Antibody Fv variants against the bacterial ATP synthase epsilon chain

This site on the bacterial ATP synthase epsilon chain posed a problem of mixed chemistry. Its strands exposed aliphatic and aromatic side chains among polar and charged ones, and the surrounding loops carried several acids. A binder had to cover the nonpolar parts while compensating any polar group it cut off from water.

Target sequence: MAEAKKTIHLELITPSEIAIHRDVYSIIAPGIDGYLGILPGHTNLITSLKPGKLILKFGEEEKVLRIGSGYLEVTPAQVILLTEFVKVSEEEREEMEKWAIEYEPHE

Starting Fv: VH: QVQLVQSGAEVKKPGASVKVSCKGSGYIFTNSLMHWVRQAPGQRLEWIGEINTNNGYTKYNQKFKGRVTLTVDISASTAYMELSSLRSEDTAVYYCARFELRRLELIWGQGTLVTVSS VL: DVVMTQSPLSLPVTPGEPASISCRSSQSLLEGLGTNFLNWYLQKPGQSPQLLIYGISKRASGVPDRFSGSGSGTDFTLKISRVEAEDVGVYYCMQLTFDGVTFGQGTKVEIK

Predicted complex (target, then binder):
């Protein structure tokens, strides 16, 4: 039986203004006290992130990004992730820019 | 609108402690990072520390570690900074400031003058 | 520990003239630590600091476009294209890191 899967609206913000505006099923982030798992309906949270792997789940796909230090804010409406950098290849940069274009999150 | 309202000015003797309050309104208090900053007369702004109002975790400037304690009272939407073993050099205006992640900014309280004199 | 060094520390200006304030970080941001940690604040006499520029070059809401920020690595600049009387006060650069917050010494801008 197919179910309507809830998602989390993620805004990933970096100093180079690379922005990811995507709906994801889950977020695993490198918190200062260990990895954090964020699912739809997660309670409000604000915490620091250390450099490490950010894991985003899109249905059956996972994307693993390497991020710097940052902050994570979880609200009922969205998750905002601020990080010093995201390490990407040239190919990955083109893909990330496409992700930022797929949504118009202004407002 | 976000507002931070601090307790009034205090006069203390050396060796005493002071506890400054900072009441927040206009936002979800339990989902913020509250910073504390001071400014001695004629001196630069100096960071004291921060407290995560969600879980109570703190970070302190090494200079103040051991003398400063940051706390929160969630039911009162109020953050506190307590500084012990006061010296005359601790005379300053003490600010609370809320970090706003989306805008990358600090939103400041009005400041609390603490005077330490014999 | 990061040290922020501002220059000049005192800046007398004539209204209508440009002004420029520099801020240097003791630690380079070119090594992939990101570039959005540098903010500029104005503290007007008797007031709390107010945000002018965040993320090196982005103006805060309500800040006139005569204010601009630039820089990279360790060197950052705040410019006021035409100083007005209401711009007097002390300007601070601020670096926001995950180990804390560091301010420059301040640059006092005054009319003269």
């Amino acid at each position: 039986m197919a179910e309507a899967k809830k998602t989390i609206h993620l805004e990933l913000i970096t100093p180079s203004e690379i922005a990811i505006h995507r709906d994801v099923y889950s977020i695993i982030a490198p918190g200062i006290d260990g990895y954090l798992g964020i699912l739809p309906g997660h309670t409000n949270l604000i915490t620091s992130l250390k450099p490490g792997k950010l894991i985003l789940k899109f249905g059956e796909e996972e994307k693993v990004l390497r991020i710097g230090s940052g902050y994570l804010e979880v609200t009922p409406a969205q998750v905002i992730l601020l990080t010093e950098f995201v390490k990407v290849s040239e190919e990955e940069r083109e893909e990330m820019e496409k992700w930022a274009i797929e949504y118009e999150p202004h407002e | 609108q976000v507002q931070l309202v601090q307790s009034g000015a205090e006069v203390k003797k050396p060796g005493a402690s002071v506890k400054v309050s900072c009441k927040g309104s206009g936002y979800i208090f339990t989902n913020s990072l509250m910073h504390w900053v001071r400014q001695a007369p004629g001196q630069r702004l100096e960071w004291i520390g921060e407290i995560n109002t969600n879980n109570g975790y703190t970070k302190y400037n090494q200079k103040f570690k051991g003398r400063v304690t940051l706390t929160v009272d969630i039911s009162a939407s109020t953050a506190y900074m307590e500084l012990s073993s006061l010296r005359s050099e601790d005379t300053a205006v003490y600010y609370c400031a809320r970090f706003e992640l989306r805008r990358l900014e600090l939103i400041w309280g009005q400041g609390t003058l603490v005077t330490v004199s014999s | 520990d990061v040290v922020m060094t501002q220059s000049p520390l005192s800046l007398p200006v004539t209204p209508g003239e440009p002004a420029s304030i520099s801020c240097r970080s003791s630690q380079s941001l070119l090594e992939g630590l990101g570039t959005n940690f540098l903010n500029w604040y104005l503290q007007k006499p008797g007031q709390s600091p107010q945000l002018l520029i965040y993320g090196i070059s982005k103006r805060a809401s309500g800040v006139p476009d005569r204010f601009s920020g630039s820089g990279s690595g360790t060197d950052f600049t705040l410019k006021i294209s035409r100083v007005e009387a209401e711009d007097v006060g002390v300007y601070y650069c601020m670096q926001l890191t995950f180990d804390g917050v560091t301010f420059g010494q301040g640059t006092k801008v005054e009319i003269k």

All complexes were computer models, so both the structures and the binding outcomes were predicted rather than measured. Numbering runs sequentially along each chain, and binder residues are marked VH or VL. Each variant was compared with the reference, the best design up to that point.

VL F37E replaced a CDR-L1 phenylalanine that lay against target Glu84. The variant underperformed the starting design in silico and was dropped. It could not be placed reliably on the target, possibly because a carboxylate now faced another acid where a nonpolar ring had been.

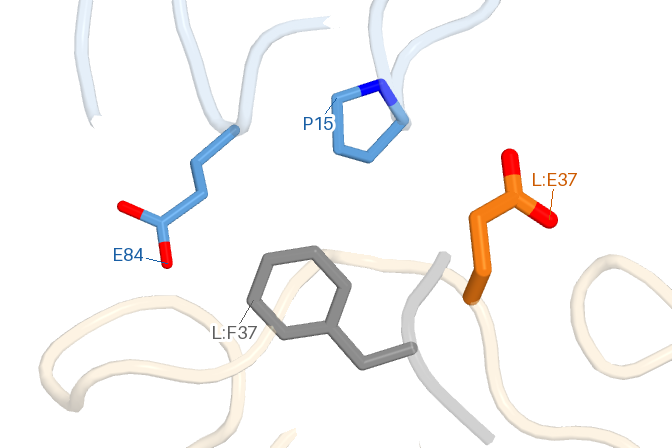
VL F37E laid onto the earlier pose, with the old side chain gray, the new one orange and target Pro15 and Glu84 blue. Throughout, dashed lines are the polar contacts of just the one model drawn; some don't hold up in repeat predictions, and the text doesn't count them.

VH Y57R changed a CDR-H2 tyrosine that only grazed target Asp33. Predicted binding was stronger, and this variant became the reference. The arginine formed a salt bridge with that aspartate, so charge pairing was the likely gain. VH Asn31 also acquired a hydrogen bond to the backbone of target Val74.

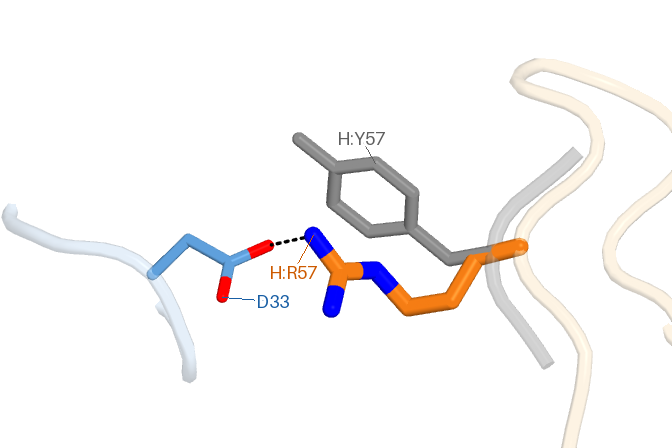
VH Y57R beside target Asp33.

In CDR-L3, VL F98T removed a ring that rested on target Ser69 and Gly70. Predicted binding was about the same, and the reference stood. The threonine met target Ser48, while VH Leu101 gained contact with target Glu73, and VL Leu33 with target Ser69 and Glu84, perhaps offsetting the lost ring.

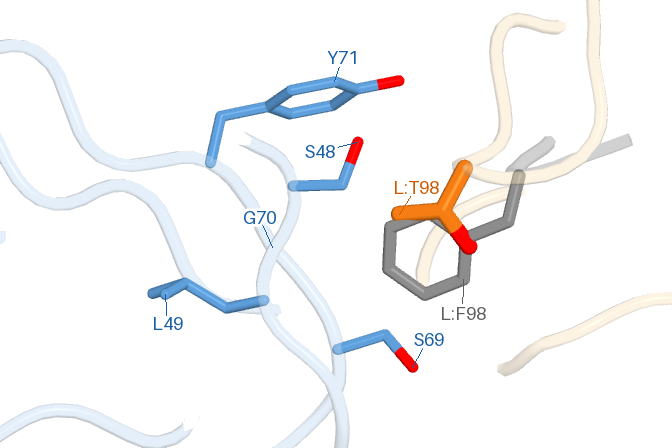
VL F98T with target Ser48, Ser69, Gly70 and Tyr71.

VL Y54F took the hydroxyl from a framework tyrosine with no persistent target contact. The variant roughly matched the reference in silico and was not kept. Phenylalanine found no lasting partner either, which probably explained the tie, although VL Thr35 picked up target Glu84.

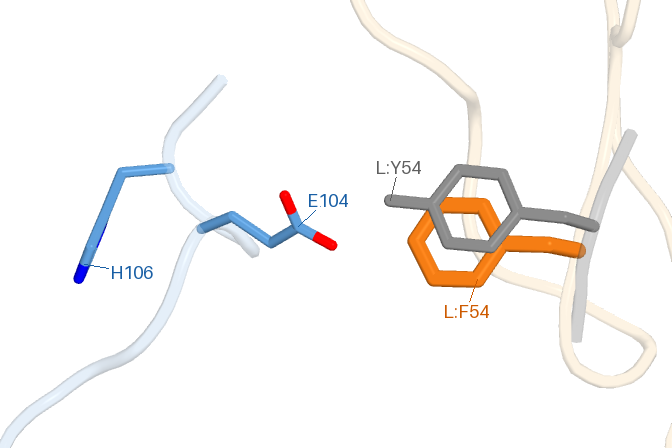
VL Y54F with target Glu104 and His106.

VL F37H put an imidazole in place of the phenyl ring, which in this reference touched target Pro15, Leu82 and Glu84. Predicted binding was far weaker, and the phenylalanine stayed. No dependable binding geometry emerged, suggesting that a smaller, more polar ring served the proline and leucine poorly.

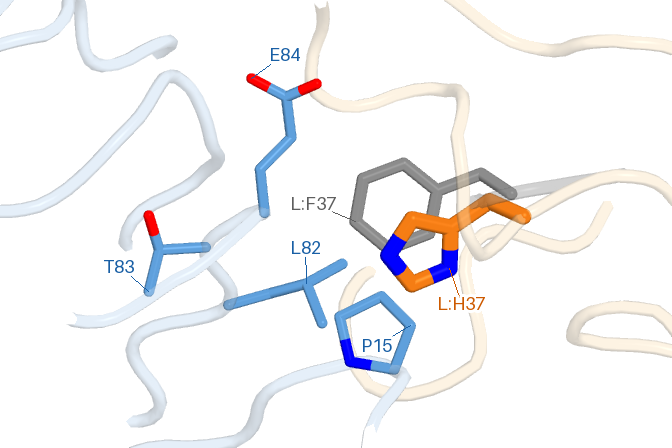
VL F37H laid onto the earlier pose, with target Pro15, Leu82, Thr83 and Glu84.

The mutation VL K58A shortened a CDR-L2 lysine lying against target Glu17. It made little difference in silico and was set aside. Alanine only brushed target Pro15, so the lysine's contact had apparently contributed little.

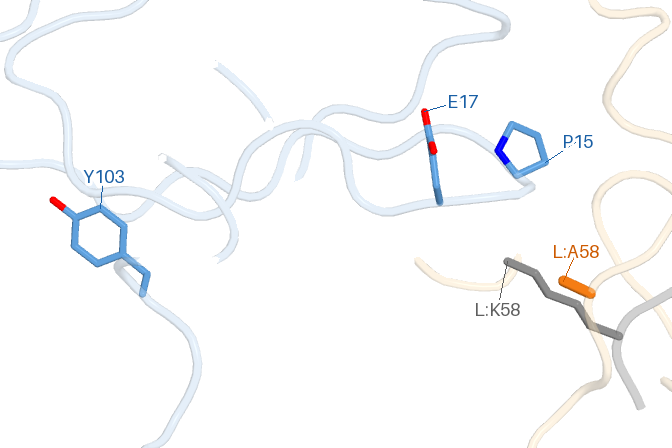
VL K58A with target Pro15, Glu17 and Tyr103.

Also in CDR-L2, VL S61D introduced a charge where serine made no consistent contact. Predicted binding was essentially unchanged, and the serine was retained. The aspartate did not engage the target either, presumably remaining in water.

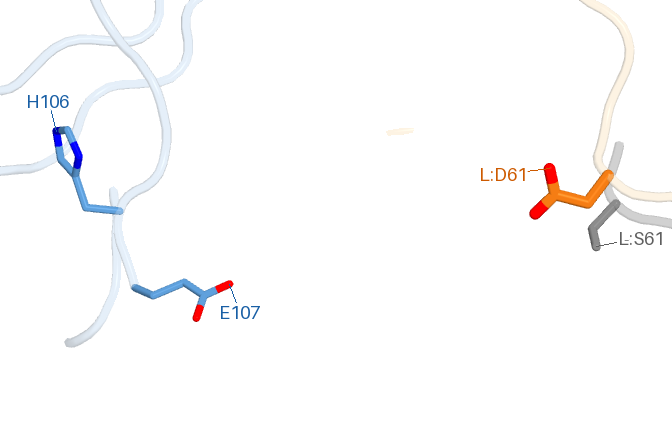
VL S61D with target His106 and Glu107.

VH L33P replaced a CDR-H1 leucine seated against target Ile46 and Tyr71. The variant underperformed by a wide margin in silico and was discarded. Its placement was uncertain, but proline probably sacrificed hydrophobic packing and may have distorted the backbone.

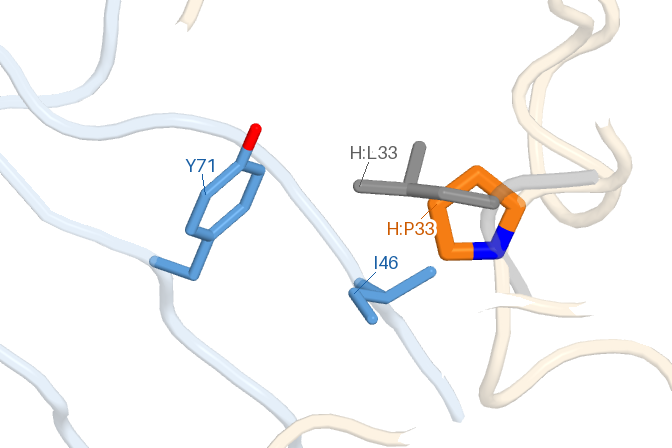
VH L33P with target Ile46 and Tyr71.

VH L104A trimmed a CDR-H3 leucine that pressed on target Leu82. It outperformed the reference in silico and was carried forward. Alanine scarcely reached that residue, and VH Leu101 exchanged contact with target Leu82 for target Glu73. Relief of crowding was possible, but the contacts alone did not explain the gain.

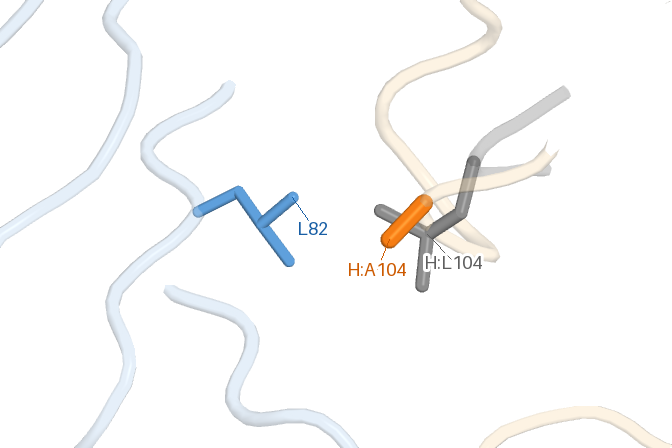
VH L104A beside target Leu82.

In CDR-H2, VH N54P altered an asparagine that skimmed target Asn44, Leu45 and Ile46. Predicted binding was weaker, so the asparagine stayed. Proline settled against target Ile46, VH Leu101 regained target Leu82, and VL Phe98 reached target Pro51. However, VH Asn31 lost its packing against target Ile46 and its hydrogen bond to that residue's backbone, which likely outweighed the additions.

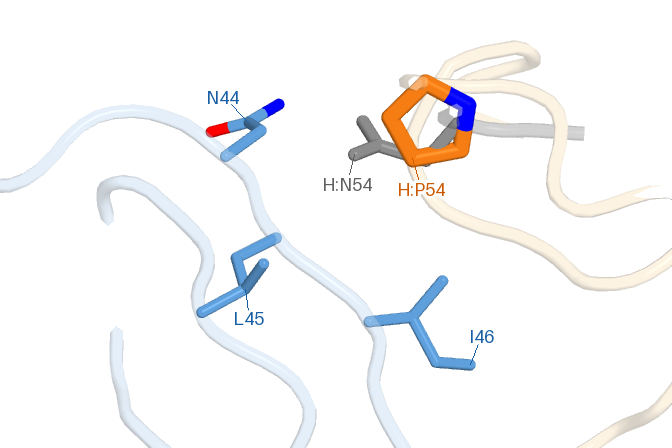
VH N54P with target Asn44, Leu45 and Ile46.

VL L33D exchanged a CDR-L1 leucine, which had no stable contact in this reference, for an acid. The variant outperformed the reference in silico and took its place. The aspartate hydrogen-bonded to target Ser16, plausibly anchoring the loop in a way leucine could not. Packing also appeared between VL Thr35 and target Pro15, VH Asn54 and target Ile46, and VH Arg57 and target Ile32.

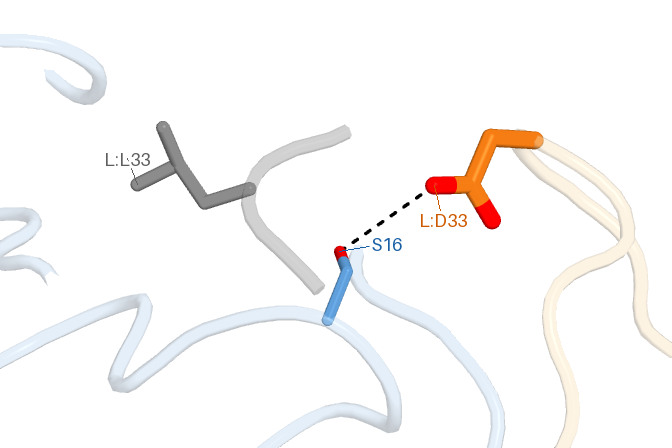
VL L33D beside target Ser16, with the old binder laid onto the new pose.

VH F99R replaced a CDR-H3 ring that lay on target Tyr71 and Leu82. Predicted binding was much weaker, and the mutation was dropped. The model gave no trustworthy pose; burying a positive charge against this largely nonpolar patch was probably costly.

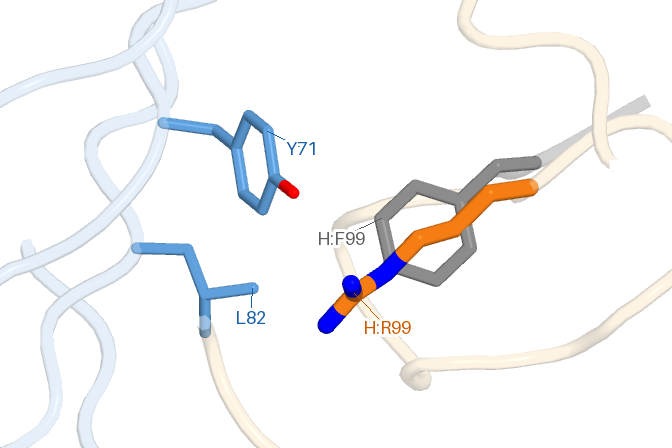
VH F99R with target Tyr71 and Leu82.

VL F37L substituted an aliphatic side chain for the ring, which by now covered target Ile13, Thr14, Pro15, Leu82 and Thr83. The variant heavily underperformed in silico and was rejected. Leucine touched target Pro15, Leu82 and Glu84 in a shifted pose. VH Glu50 and VH Lys59 lost their hydrogen bonds to target Tyr71, and VH Asn54 left target Ile46, although VL Thr97 and VH Leu101 gained contacts. Together with the glutamate and histidine results, this suggested a need for a side chain both flat and nonpolar.

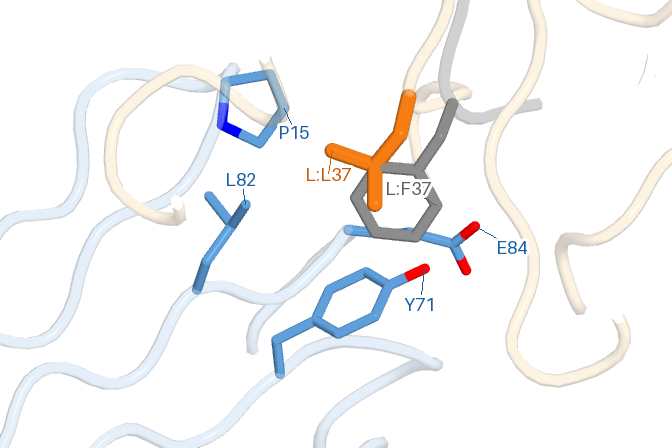
VL F37L with target Pro15, Tyr71, Leu82 and Glu84, the old binder laid onto the new pose.

VL F98M changed a phenylalanine that now spanned target Ser69 to Tyr71 and Leu82 to Glu84. Predicted binding held roughly level, and the reference remained. Methionine kept target Ser69, Gly70, Tyr71 and Glu84, its flexible chain apparently covering enough of the same surface.

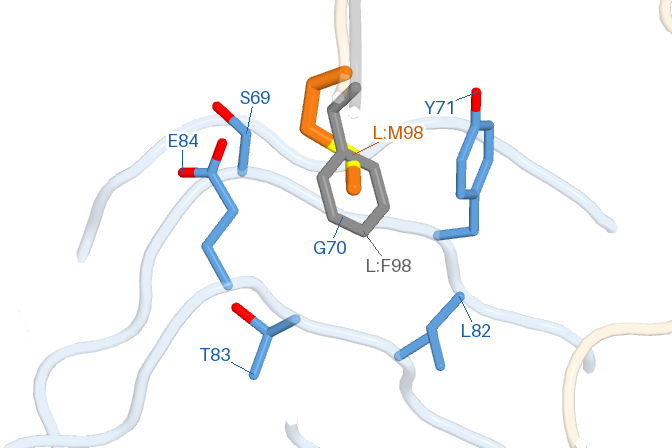
VL F98M with target Ser69 to Tyr71 and Leu82 to Glu84.

VL E31M removed a CDR-L1 glutamate that formed a salt bridge with target Arg66 and leaned on target Phe85. The variant was on a par with the reference in silico and was not adopted. Methionine made only glancing contact with target Phe85 and Lys87, implying that the salt bridge had offered little net benefit.

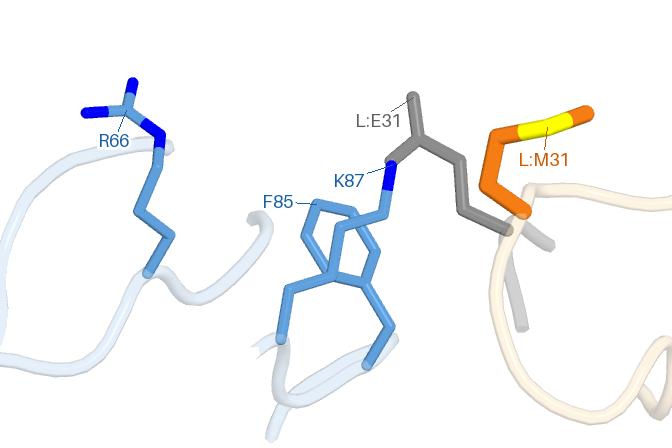
VL E31M with target Arg66, Phe85 and Lys87.

In CDR-H1, VH S32A changed a serine in marginal contact with target Ile46. Predicted binding hardly moved, and the serine was kept. Alanine touched the same residue just as lightly, so the hydroxyl seemed dispensable.

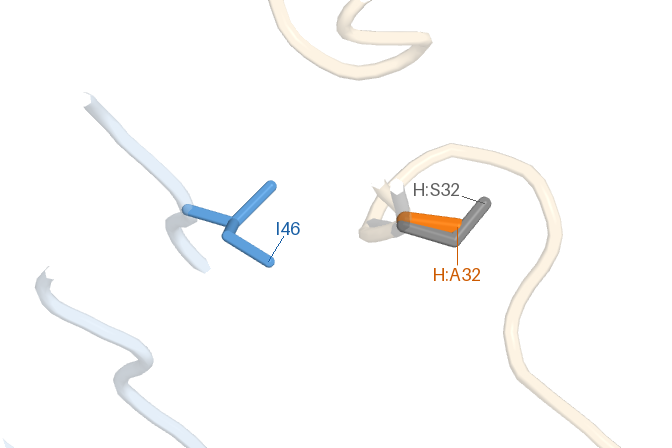
VH S32A beside target Ile46.

VL F98Y added a hydroxyl to the ring lying across target Ser69 to Tyr71 and Leu82 to Glu84. It underperformed in silico and was not kept. Tyrosine contacted target Ile32, Lys50 and Ser69. Despite some new contacts elsewhere, VH Glu50 lost its hydrogen bond to target Tyr71, VH Asn54 left target Ile46, and VH Arg57 left target Ile32. Since threonine had been tolerated, the likely problem was the added length of a rigid side chain more than polarity.

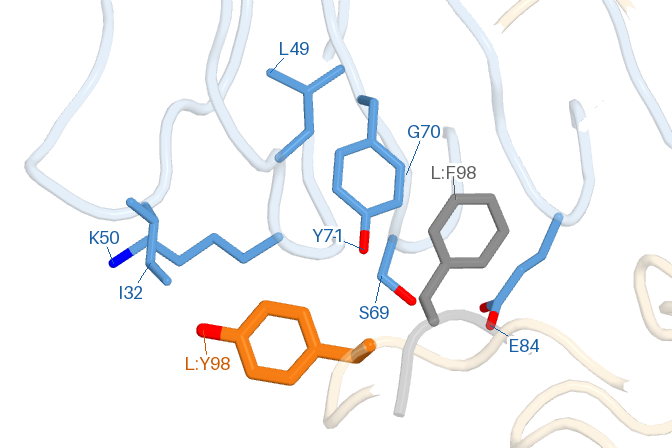
VL F98Y with target Ile32, Lys50, Ser69 and Tyr71.

The best design overall carried VH Y57R, VH L104A and VL L33D. Its interface was modelled with confidence, and its predicted binding was far stronger than that of the starting Fv.

Final Fv: VH: QVQLVQSGAEVKKPGASVKVSCKGSGYIFTNSLMHWVRQAPGQRLEWIGEINTNNGRTKYNQKFKGRVTLTVDISASTAYMELSSLRSEDTAVYYCARFELRRAELIWGQGTLVTVSS VL: DVVMTQSPLSLPVTPGEPASISCRSSQSLLEGDGTNFLNWYLQKPGQSPQLLIYGISKRASGVPDRFSGSGSGTDFTLKISRVEAEDVGVYYCMQLTFDGVTFGQGTKVEIK

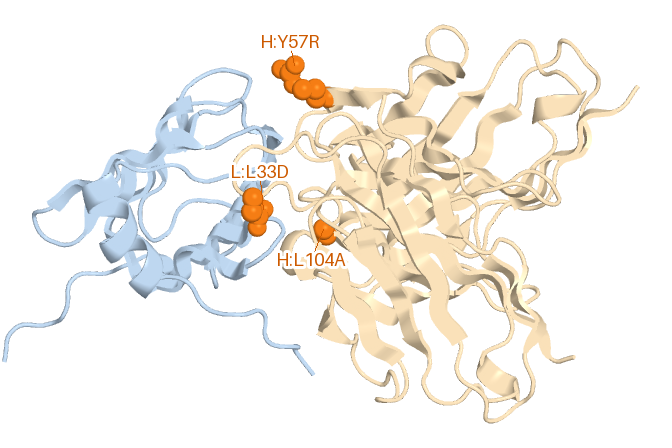
The whole final complex, with the target pale blue, the binder pale orange and the side chains that differ from the start as orange spheres.

The predictions favored a nonpolar core: VH Leu33 against target Ile46 and Tyr71, VH Phe99 against target Tyr71 and Leu82, and the phenyl ring of VL Phe37 over target Pro15 and Leu82. Around it they favored matched polar partners, with VH Arg57 at target Asp33, VL Asp33 at target Ser16, and VH Asn31 keeping its hydrogen bonds to the target backbone. Small alanine was preferred to leucine at VH position 104, while VL position 98 accepted phenylalanine, methionine or threonine.

The predictions disfavored charge in the core, histidine or leucine at VL position 37, proline at VH positions 33 and 54, and tyrosine at VL position 98. They were largely indifferent to the mutations tried at VH position 32 and VL positions 31, 54, 58 and 61.